# Reshaping a minibinder for an ancillary SecYEG translocon subunit

The target, an ancillary SecYEG translocon subunit from Pseudomonadota: MIMAENDKLLGVHVAEDDDAQRLRVWWKKNGMGIVAGVAIGILGVGGFKGWQAYTENRALSASDVFQEMLAYDESGAIERASNSAQILIKDYRATPYGDLAYLMIAKLAKQKGDLSNAMEALTNVMTKSKDPAMGQLARLRLSQVKLLAGDLERAHELATTDDVGGFESEFSEILGDVLLAQHKYSDAAEAFDRALQALAPASSSRALLTSKRNYARSVGNNQ

The starting binder, 63 residues long: MKIKITKEQFEKLQKARLDDDLESLKIILSNSKNLKHPDEVVKFLAEVFLDLEVDYPIFEVED

Predicted complex (target, then binder):
Amino acid sequence: MIMAENDKLLGVHVAEDDDAQRLRVWWKKNGMGIVAGVAIGILGVGGFKGWQAYTENRALSASDVFQEMLAYDESGAIERASNSAQILIKDYRATPYGDLAYLMIAKLAKQKGDLSNAMEALTNVMTKSKDPAMGQLARLRLSQVKLLAGDLERAHELATTDDVGGFESEFSEILGDVLLAQHKYSDAAEAFDRALQALAPASSSRALLTSKRNYARSVGNNQ
Amino acid sequence: MKIKITKEQFEKLQKARLDDDLESLKIILSNSKNLKHPDEVVKFLAEVFLDLEVDYPIFEVED
Repeated sequence: MIMAENDKLLGVHVAEDDDAQRLRVWWKKNGMGIVAGVAIGILGVGGFKGWQAYTENRALSASDVFQEMLAYDESGAIERASNSAQILIKDYRATPYGDLAYLMIAKLAKQKGDLSNAMEALTNVMTKSKDPAMGQLARLRLSQVKLLAGDLERAHELATTDDVGGFESEFSEILGDVLLAQHKYSDAAEAFDRALQALAPASSSRALLTSKRNYARSVGNNQ
Repeated sequence: MKIKITKEQFEKLQKARLDDDLESLKIILSNSKNLKHPDEVVKFLAEVFLDLEVDYPIFEVED
């Protein structure tokens, strides 16, 4: 036991001297590259973490204003909800809540029949959002509002886009709705068929789409 | 020539549309970072989506 400890110490000292010199030679040859790589990695991680914390803190503040906005809307305090939306647009535009604030303005405007203001807010999201999905969503809703406003040419143009993202079924459905309003019943049935083909197999909306397609076929056949 | 449906059938159609809108919108929000309380955002976006006059132009609801 004592000899094993002494052999360990002596072996460690002898091996340490040889290994330490090999390590020092290796370090002199390679150490600058390793230190530079580690330093760049630390600065990169530190910079990324700092930016991540800043954006998260801004999102937390914007989330509080958004919660107030939703509470005002739910309570019927519409002007206060609109004021909260304006704060998000002015002070938190770079957060995800900027686009959501414009959608609140569109919702409030539509609810009171101000379709012009609803269209303006939706156009802002469609053209200026940095999130492609938000832009596609806004385009879809703008087509629906144009249909409600009776601007069938513009509604049709908005509904016929190659940039549908994950909304292929929804864009085909709104196109069918616009074609119904245009009295193009055969074309509407074809659009609803495309909506059905793009619809997820387990979708709860399949019955509604089928009813729209069958209605369009029925009216079209009587012409 | 609108198709007449019961209030119960209409409510089932609304729920079906809402359930689909919620599922679609979860996909959008799965890629959103720094979005707090995503369930409330999804609910809000579904309200912006839901429009009975656009979605159900062929139905007339009976009491």

The site is largely helical. The target offers nonpolar side chains around Phe66, Leu100 and Leu103, charged ones such as Arg141, Glu173 and Lys212, and a loop running through Ser203, Ser204 and Ser205.

Every structure and outcome here is a computed prediction, with no experimental affinity measurement behind it. Each mutant is built on the current lead, initially the starting binder, and compared with it. Changed residues always belong to the binder, and the partners they touch belong to the target.

## 1. Asn34Gly + Leu52Phe + Pro57Leu

In the binder's loops, Asn34 rests against target Ala59, Leu52 has no lasting partner, and Pro57 grazes Asp177. Is this mutant affinity-enhancing, affinity-reducing or affinity-neutral?

It is predicted to enhance affinity and becomes the current lead. Phe52 settles among target Ala106, Lys107, Lys110, Leu122, Arg141 and Val145, Leu57 meets Leu147, and Gly34 makes only glancing contact. Burying an aromatic ring plausibly helps, although the changes arrive together and none can claim the gain alone.

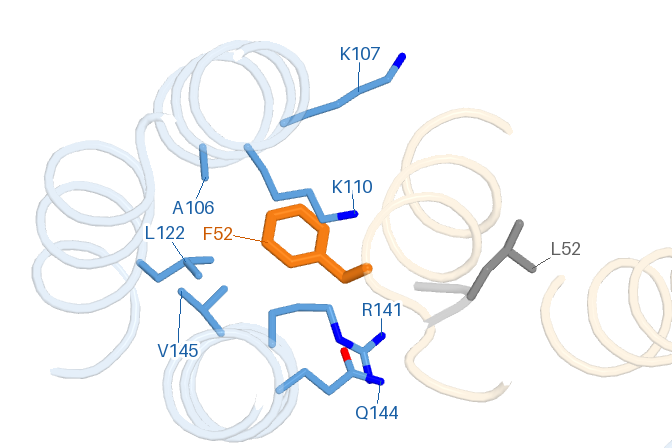
Leu52Phe near target Lys107, Lys110, Arg141 and Val145, with the old side chain gray, the new one orange and target residues blue. Dashes in these pictures mark polar contacts in a single prediction; only those that persist from model to model count as bonds in the text.

## 2. Gly34Asn + His37Asn

Gly34 skims target Ala59, Pro96 and Tyr97, while His37, in the same loop, hydrogen-bonds to Gln67. Is the effect on affinity enhancing, neutral or detrimental?

The predicted effect is neutral, so the current lead stays. Asn34 lies against Ala59 and Pro96, and Asn37 hydrogen-bonds to Tyr97. One polar contact seems to replace another. Restoring Asn34 without apparent cost also suggests that the earlier gain came from position 52 or 57.

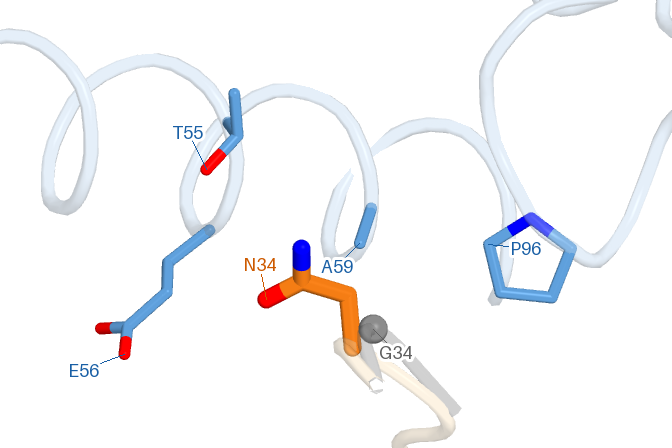
Gly34Asn beside target Ala59 and Pro96.

## 3. Leu25Phe + Leu45Ile

Leu25, in the first helix, brushes target Leu137, and Leu45, in the second, leans on Leu100. How would binding shift?

It is predicted to weaken, and the mutant is dropped. Phe25 reaches Leu137 and Phe167, and Ile45 keeps Leu100, but the hydrogen bonds from binder His37 to Gln67 and binder Asp51 to Gln111 disappear. A bulkier ring or a beta-branched side chain may unsettle the helices; the local contacts alone do not explain the loss.

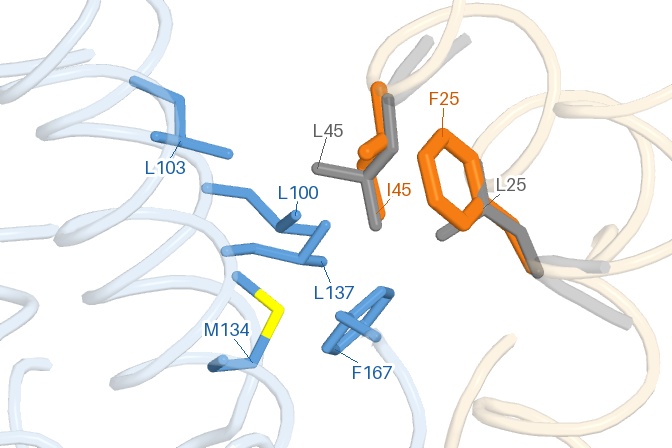
Leu25Phe + Leu45Ile with target Leu100, Leu137 and Phe167.

## 4. Phe44Lys + Phe49Ile + Asp55Glu

In the second helix, Phe44 nestles among target Phe66, Leu70, Leu100, Leu103 and Met104, and Phe49 touches Leu137 and Arg141. Loop residue Asp55 pairs with Lys212, close to the acidic Glu173 and Asp177. Would you expect these changes to destabilise the complex?

Yes, the model destabilises it severely, and the current lead stands. Lys44 forms a salt bridge with Glu74 but retains only Leu70 from the nonpolar patch. Ile49 keeps its partners, while Glu55 loses Lys212. Withdrawing a ring from that greasy patch is a likely cause, though the other changes may contribute.

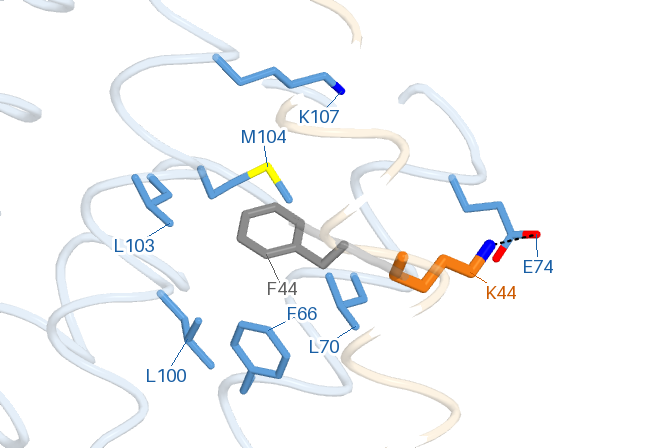
Phe44Lys with target Phe66, Leu70, Glu74 and Leu100.

## 5. Arg17His

Arg17, in the first helix, forms a salt bridge with target Glu173 despite the nearby positive charge of Lys212. Does histidine make the binder less sticky?

Yes, far less sticky by prediction, so Arg17 stays. His17 hydrogen-bonds to Glu173 and touches Leu208, but the salt bridge is gone. Histidine is shorter and mostly uncharged, so it probably cannot replace arginine's attraction to the carboxylate.

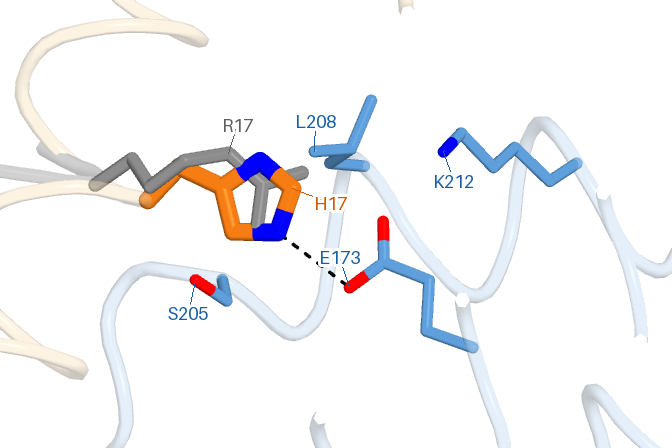
Arg17His near target Glu173, Leu208 and Lys212.

## 6. Glu53Tyr

Loop residue Glu53 only just reaches target Gln144. Would tyrosine raise affinity, lower it or leave it alone?

Predicted affinity rises, making this mutant the current lead. Tyr53 hydrogen-bonds to target Arg141. Elsewhere, binder Asp21 pairs with Arg141, Lys43 pairs with Glu74, and Leu29 meets Met134, while a few other contacts fade. A loosely engaged side chain has found a partner, which may account for the gain.

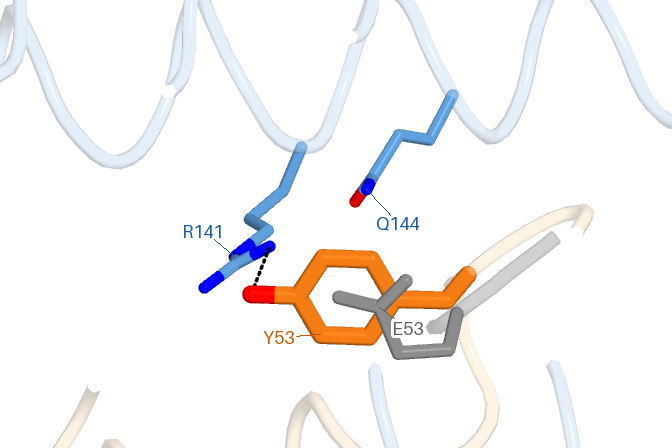
Glu53Tyr beside target Arg141 and Gln144.

## 7. Arg17Asp

In the current lead, Arg17 still pairs with target Glu173 and also lies along Leu208. Is aspartate here enhancing, neutral or detrimental?

It is strongly detrimental in the prediction and is not kept. Asp17 loses both contacts and puts a negative charge near Glu173. Together with the histidine result, this suggests that the position needs a long, positively charged side chain.

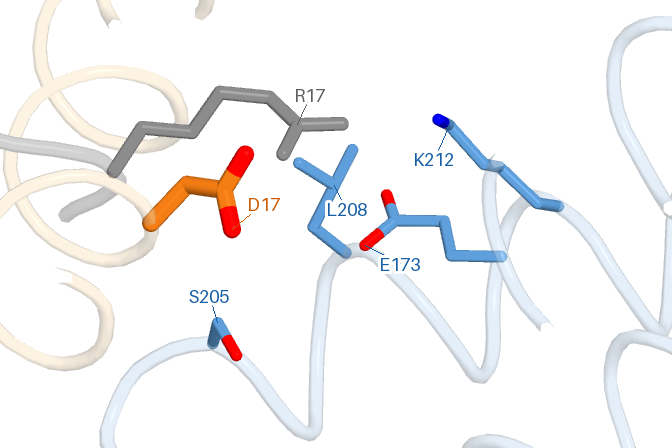
Arg17Asp near target Glu173, Leu208 and Lys212.

## 8. Asp20Ser + Ile58Val

Asp20, in the first helix, hydrogen-bonds to target Ser203, Ser204 and Ser205. Loop residue Ile58 sits against Leu180, Lys212 and Tyr215. What happens to binding when both side chains shrink?

Binding is predicted to strengthen, and both changes enter the current lead. Ser20 still hydrogen-bonds to Ser203 and Ser205, and its backbone bonds to Ser204. Val58 gives up Leu180 but holds Lys212 and Tyr215. Serine may satisfy the target loop without the cost of burying a charge, but its contribution cannot be separated from valine's.

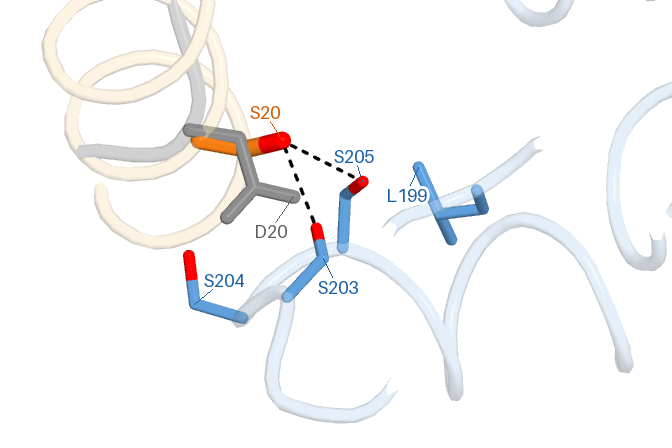
Asp20Ser against target Ser203, Ser204 and Ser205.

## 9. Ser20Leu + His37Ser

Ser20 hydrogen-bonds to the target's serine loop, and His37 to Gln67. Would you expect this pair of changes to destabilise the complex?

Yes, computed stability falls sharply, and neither change is kept. Leu20 merely rests against Ser205, and Ser37 hardly reaches Ser63, Gln67 or Tyr97. Both positions lose their hydrogen bonds, so either could be responsible. Leucine's nonpolar side chain seems a poor match for a loop rich in hydroxyls.

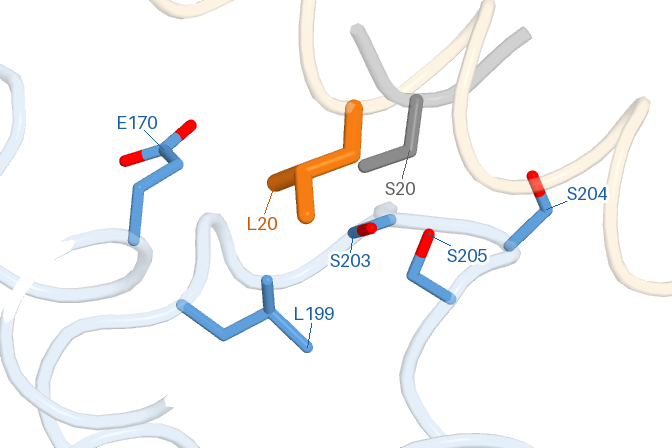
Ser20Leu beside target Ser203, Ser204 and Ser205.

## 10. His37Asn + Val54Lys

His37 bonds to target Gln67, while loop residue Val54 tucks against Leu147, Leu148 and Asp177. Is this mutant any less sticky?

Yes, it is modelled as much less sticky, and the current lead holds. Asn37 again switches to Tyr97, while Lys54 finds no stable partner, even with Asp177 in the area. Because Asn37 was tolerated in mutant 2, the likelier cause is replacing a compact nonpolar group with a long charged one beside the target's leucines.

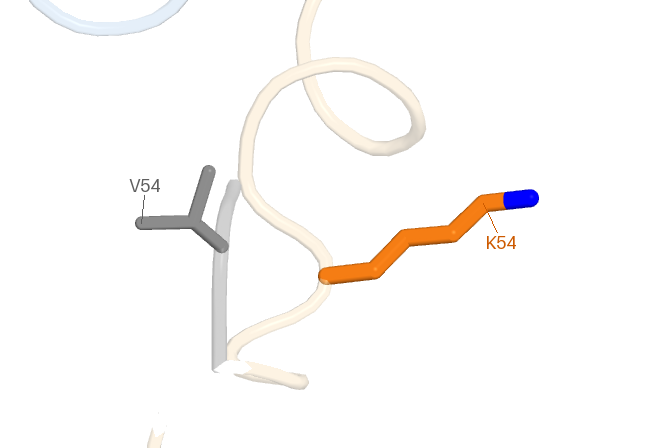
Val54Lys, with no target residue near enough to be drawn.

## 11. Leu13Tyr + Gly34Tyr + Lys43His

Leu13, in the first helix, touches target Leu208. Gly34 skims Ala59, Pro96 and Tyr97, and Lys43, in the second helix, now only grazes Glu74. Are these changes affinity-enhancing, affinity-reducing or affinity-neutral?

They reduce predicted affinity and are left behind. Tyr13 contacts Ala207 and Leu208, Tyr34 lies against Glu56 and Pro96, and His43 has no regular partner. Meanwhile, binder Lys36 loses its salt bridge to Glu56, and binder Ser32 its hydrogen bond to Asp131. Tyr34 may crowd this loop, but no single cause is isolated.

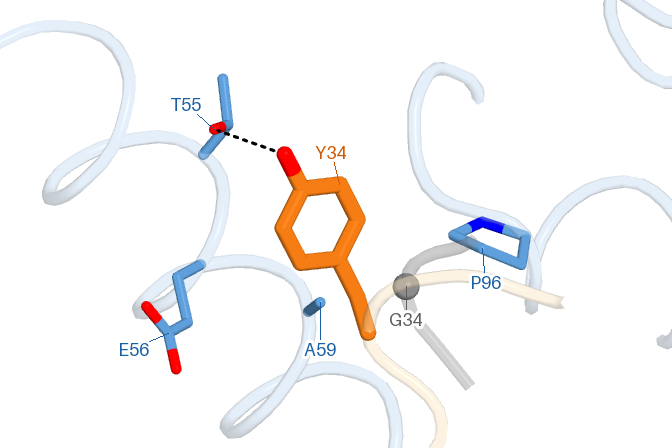
Gly34Tyr near target Glu56 and Pro96.

## 12. Lys33Arg + Phe44Leu

Loop residue Lys33 brushes target Pro96, while Phe44 spans Phe66, Met69, Leu70, Leu100, Leu103 and Met104. Is the effect enhancing, neutral or detrimental?

The computed effect is detrimental, so the current lead remains. Arg33 is as peripheral as the lysine was, but Leu44 reaches only Phe66 and Leu70. As with lysine at position 44, the contacts with Leu100, Leu103 and Met104 vanish. Being nonpolar is probably not enough here without the ring's size and shape.

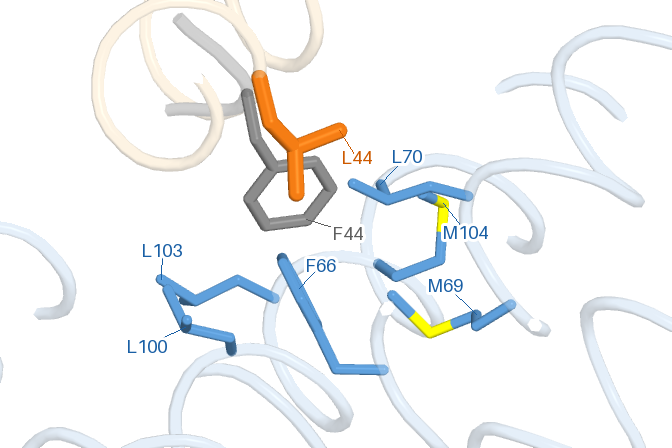
Phe44Leu with target Phe66, Leu70, Leu100, Leu103 and Met104.

## 13. Leu35Pro

Loop residue Leu35 rests against target Pro96. How would binding respond to proline?

It is not predicted to shift appreciably, and Leu35 is retained. Pro35 keeps Pro96 and adds Asp131, and binder His37 gains Met134. Neighbouring binder Lys36 loses Glu56, Ala59 and Leu60. Gains and losses may cancel, which also suggests that the Lys36 salt bridge is not essential.

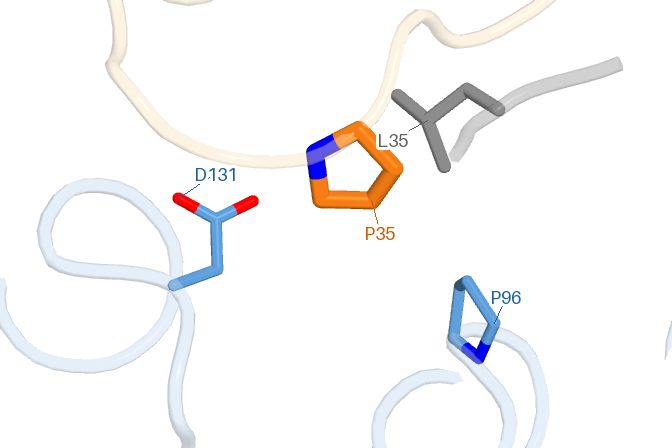
Leu35Pro beside target Pro96 and Asp131.

## 14. Val58Glu

Val58 lies against target Lys212 and Tyr215. Would you expect glutamate to destabilise the complex?

Yes, the predicted destabilisation is large, and Val58 stays. Glu58 forms no persistent contact, not even a salt bridge with Lys212, and binder Ile3 also loses Tyr215. Isoleucine and valine both fit here, so the site probably offers the tyrosine ring and the lysine's hydrocarbon stem as a nonpolar surface.

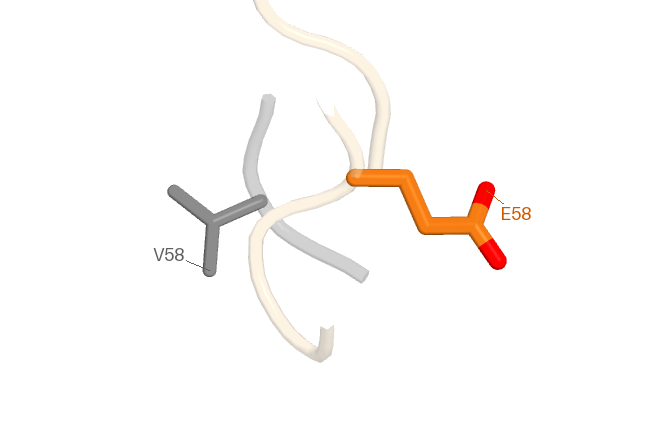
Val58Glu, with no target residue within drawing range.

## 15. Phe49His + Leu57Trp

Phe49 now contacts target Leu103, Leu122 and Arg141, and Leu57 sits against Asp177. Do these changes leave the binder less sticky?

Yes, predicted stickiness drops steeply, and the mutant is set aside. His49 keeps Arg141 and hydrogen-bonds to Gln144 but leaves both leucines, while Trp57 makes no consistent contact. A polar ring may suit the leucines poorly, tryptophan may be too large to fit, or both.

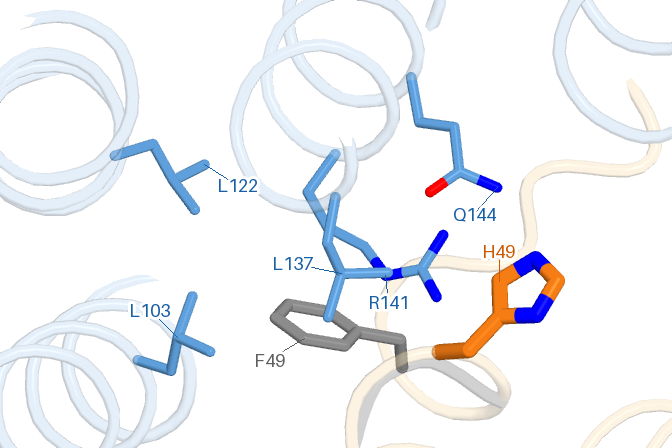
Phe49His with target Leu103, Leu122, Arg141 and Gln144.

## 16. Glu40Met + Phe52Tyr

Glu40, in the second helix, hydrogen-bonds to target Gln67 and touches Leu70. Phe52 lies among Lys107, Lys110, Gln144 and Val145. Does affinity rise, fall or hold?

Predicted affinity holds about level, so the current lead is unchanged. Met40 trades the hydrogen bond for contact with Phe66, Gln67 and Leu70. Tyr52 occupies much the same place as phenylalanine, exchanging Lys107 for Arg141. Both swaps appear tolerated, though opposing effects could be cancelling.

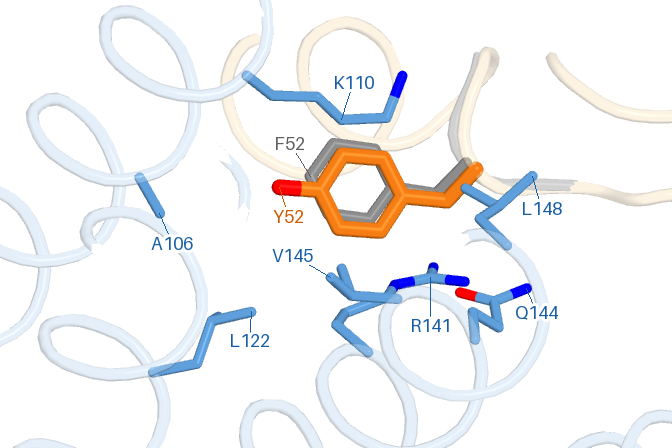
Phe52Tyr among target Lys110, Arg141, Gln144 and Val145.

## What this target wants from a binder

The best design overall is mutant 8, which carries Asp20Ser + Asn34Gly + Leu52Phe + Glu53Tyr + Pro57Leu + Ile58Val. It is predicted to bind far better than the starting binder, with a confidently modelled interface.

Its sequence: MKIKITKEQFEKLQKARLDSDLESLKIILSNSKGLKHPDEVVKFLAEVFLDFYVDYLVFEVED

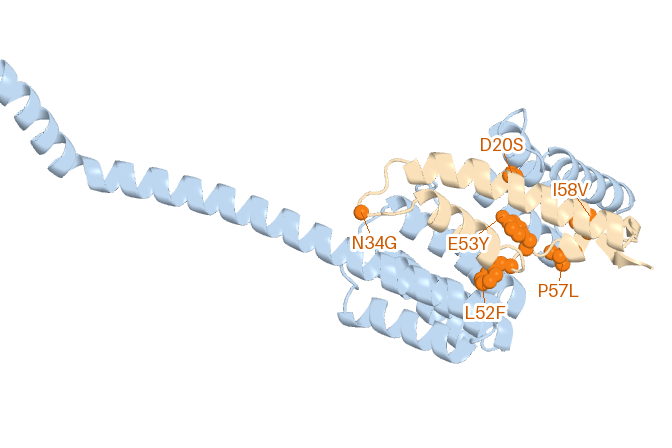
The whole final complex, with the target pale blue, the binder pale orange and side chains that differ from the start as orange spheres.

The predictions favor a binder with phenylalanine at 44, covering the target's patch around Phe66 and Leu100, and at 49, near Leu103 and Leu122. They also favor an aromatic ring at 52, beside Lys110 and Val145. Compact nonpolar side chains suit position 54, against Leu147 and Leu148, and position 58, against Lys212 and Tyr215. Several of these preferences are inferred from combined changes.

The clearest polar preferences are Arg17 for target Glu173 and Tyr53 for target Arg141, since both positions were changed singly. A small hydrogen-bonding residue at 20 appears to suit the serine loop. Binder positions 35 and 40 look more forgiving.

The predictions argue against removing the positive charge at 17, shrinking the ring at 44, or placing charges at 44, 54 or 58, even when an opposite charge lies nearby on the target. They also counsel caution with added bulk at 20, 34 and 57.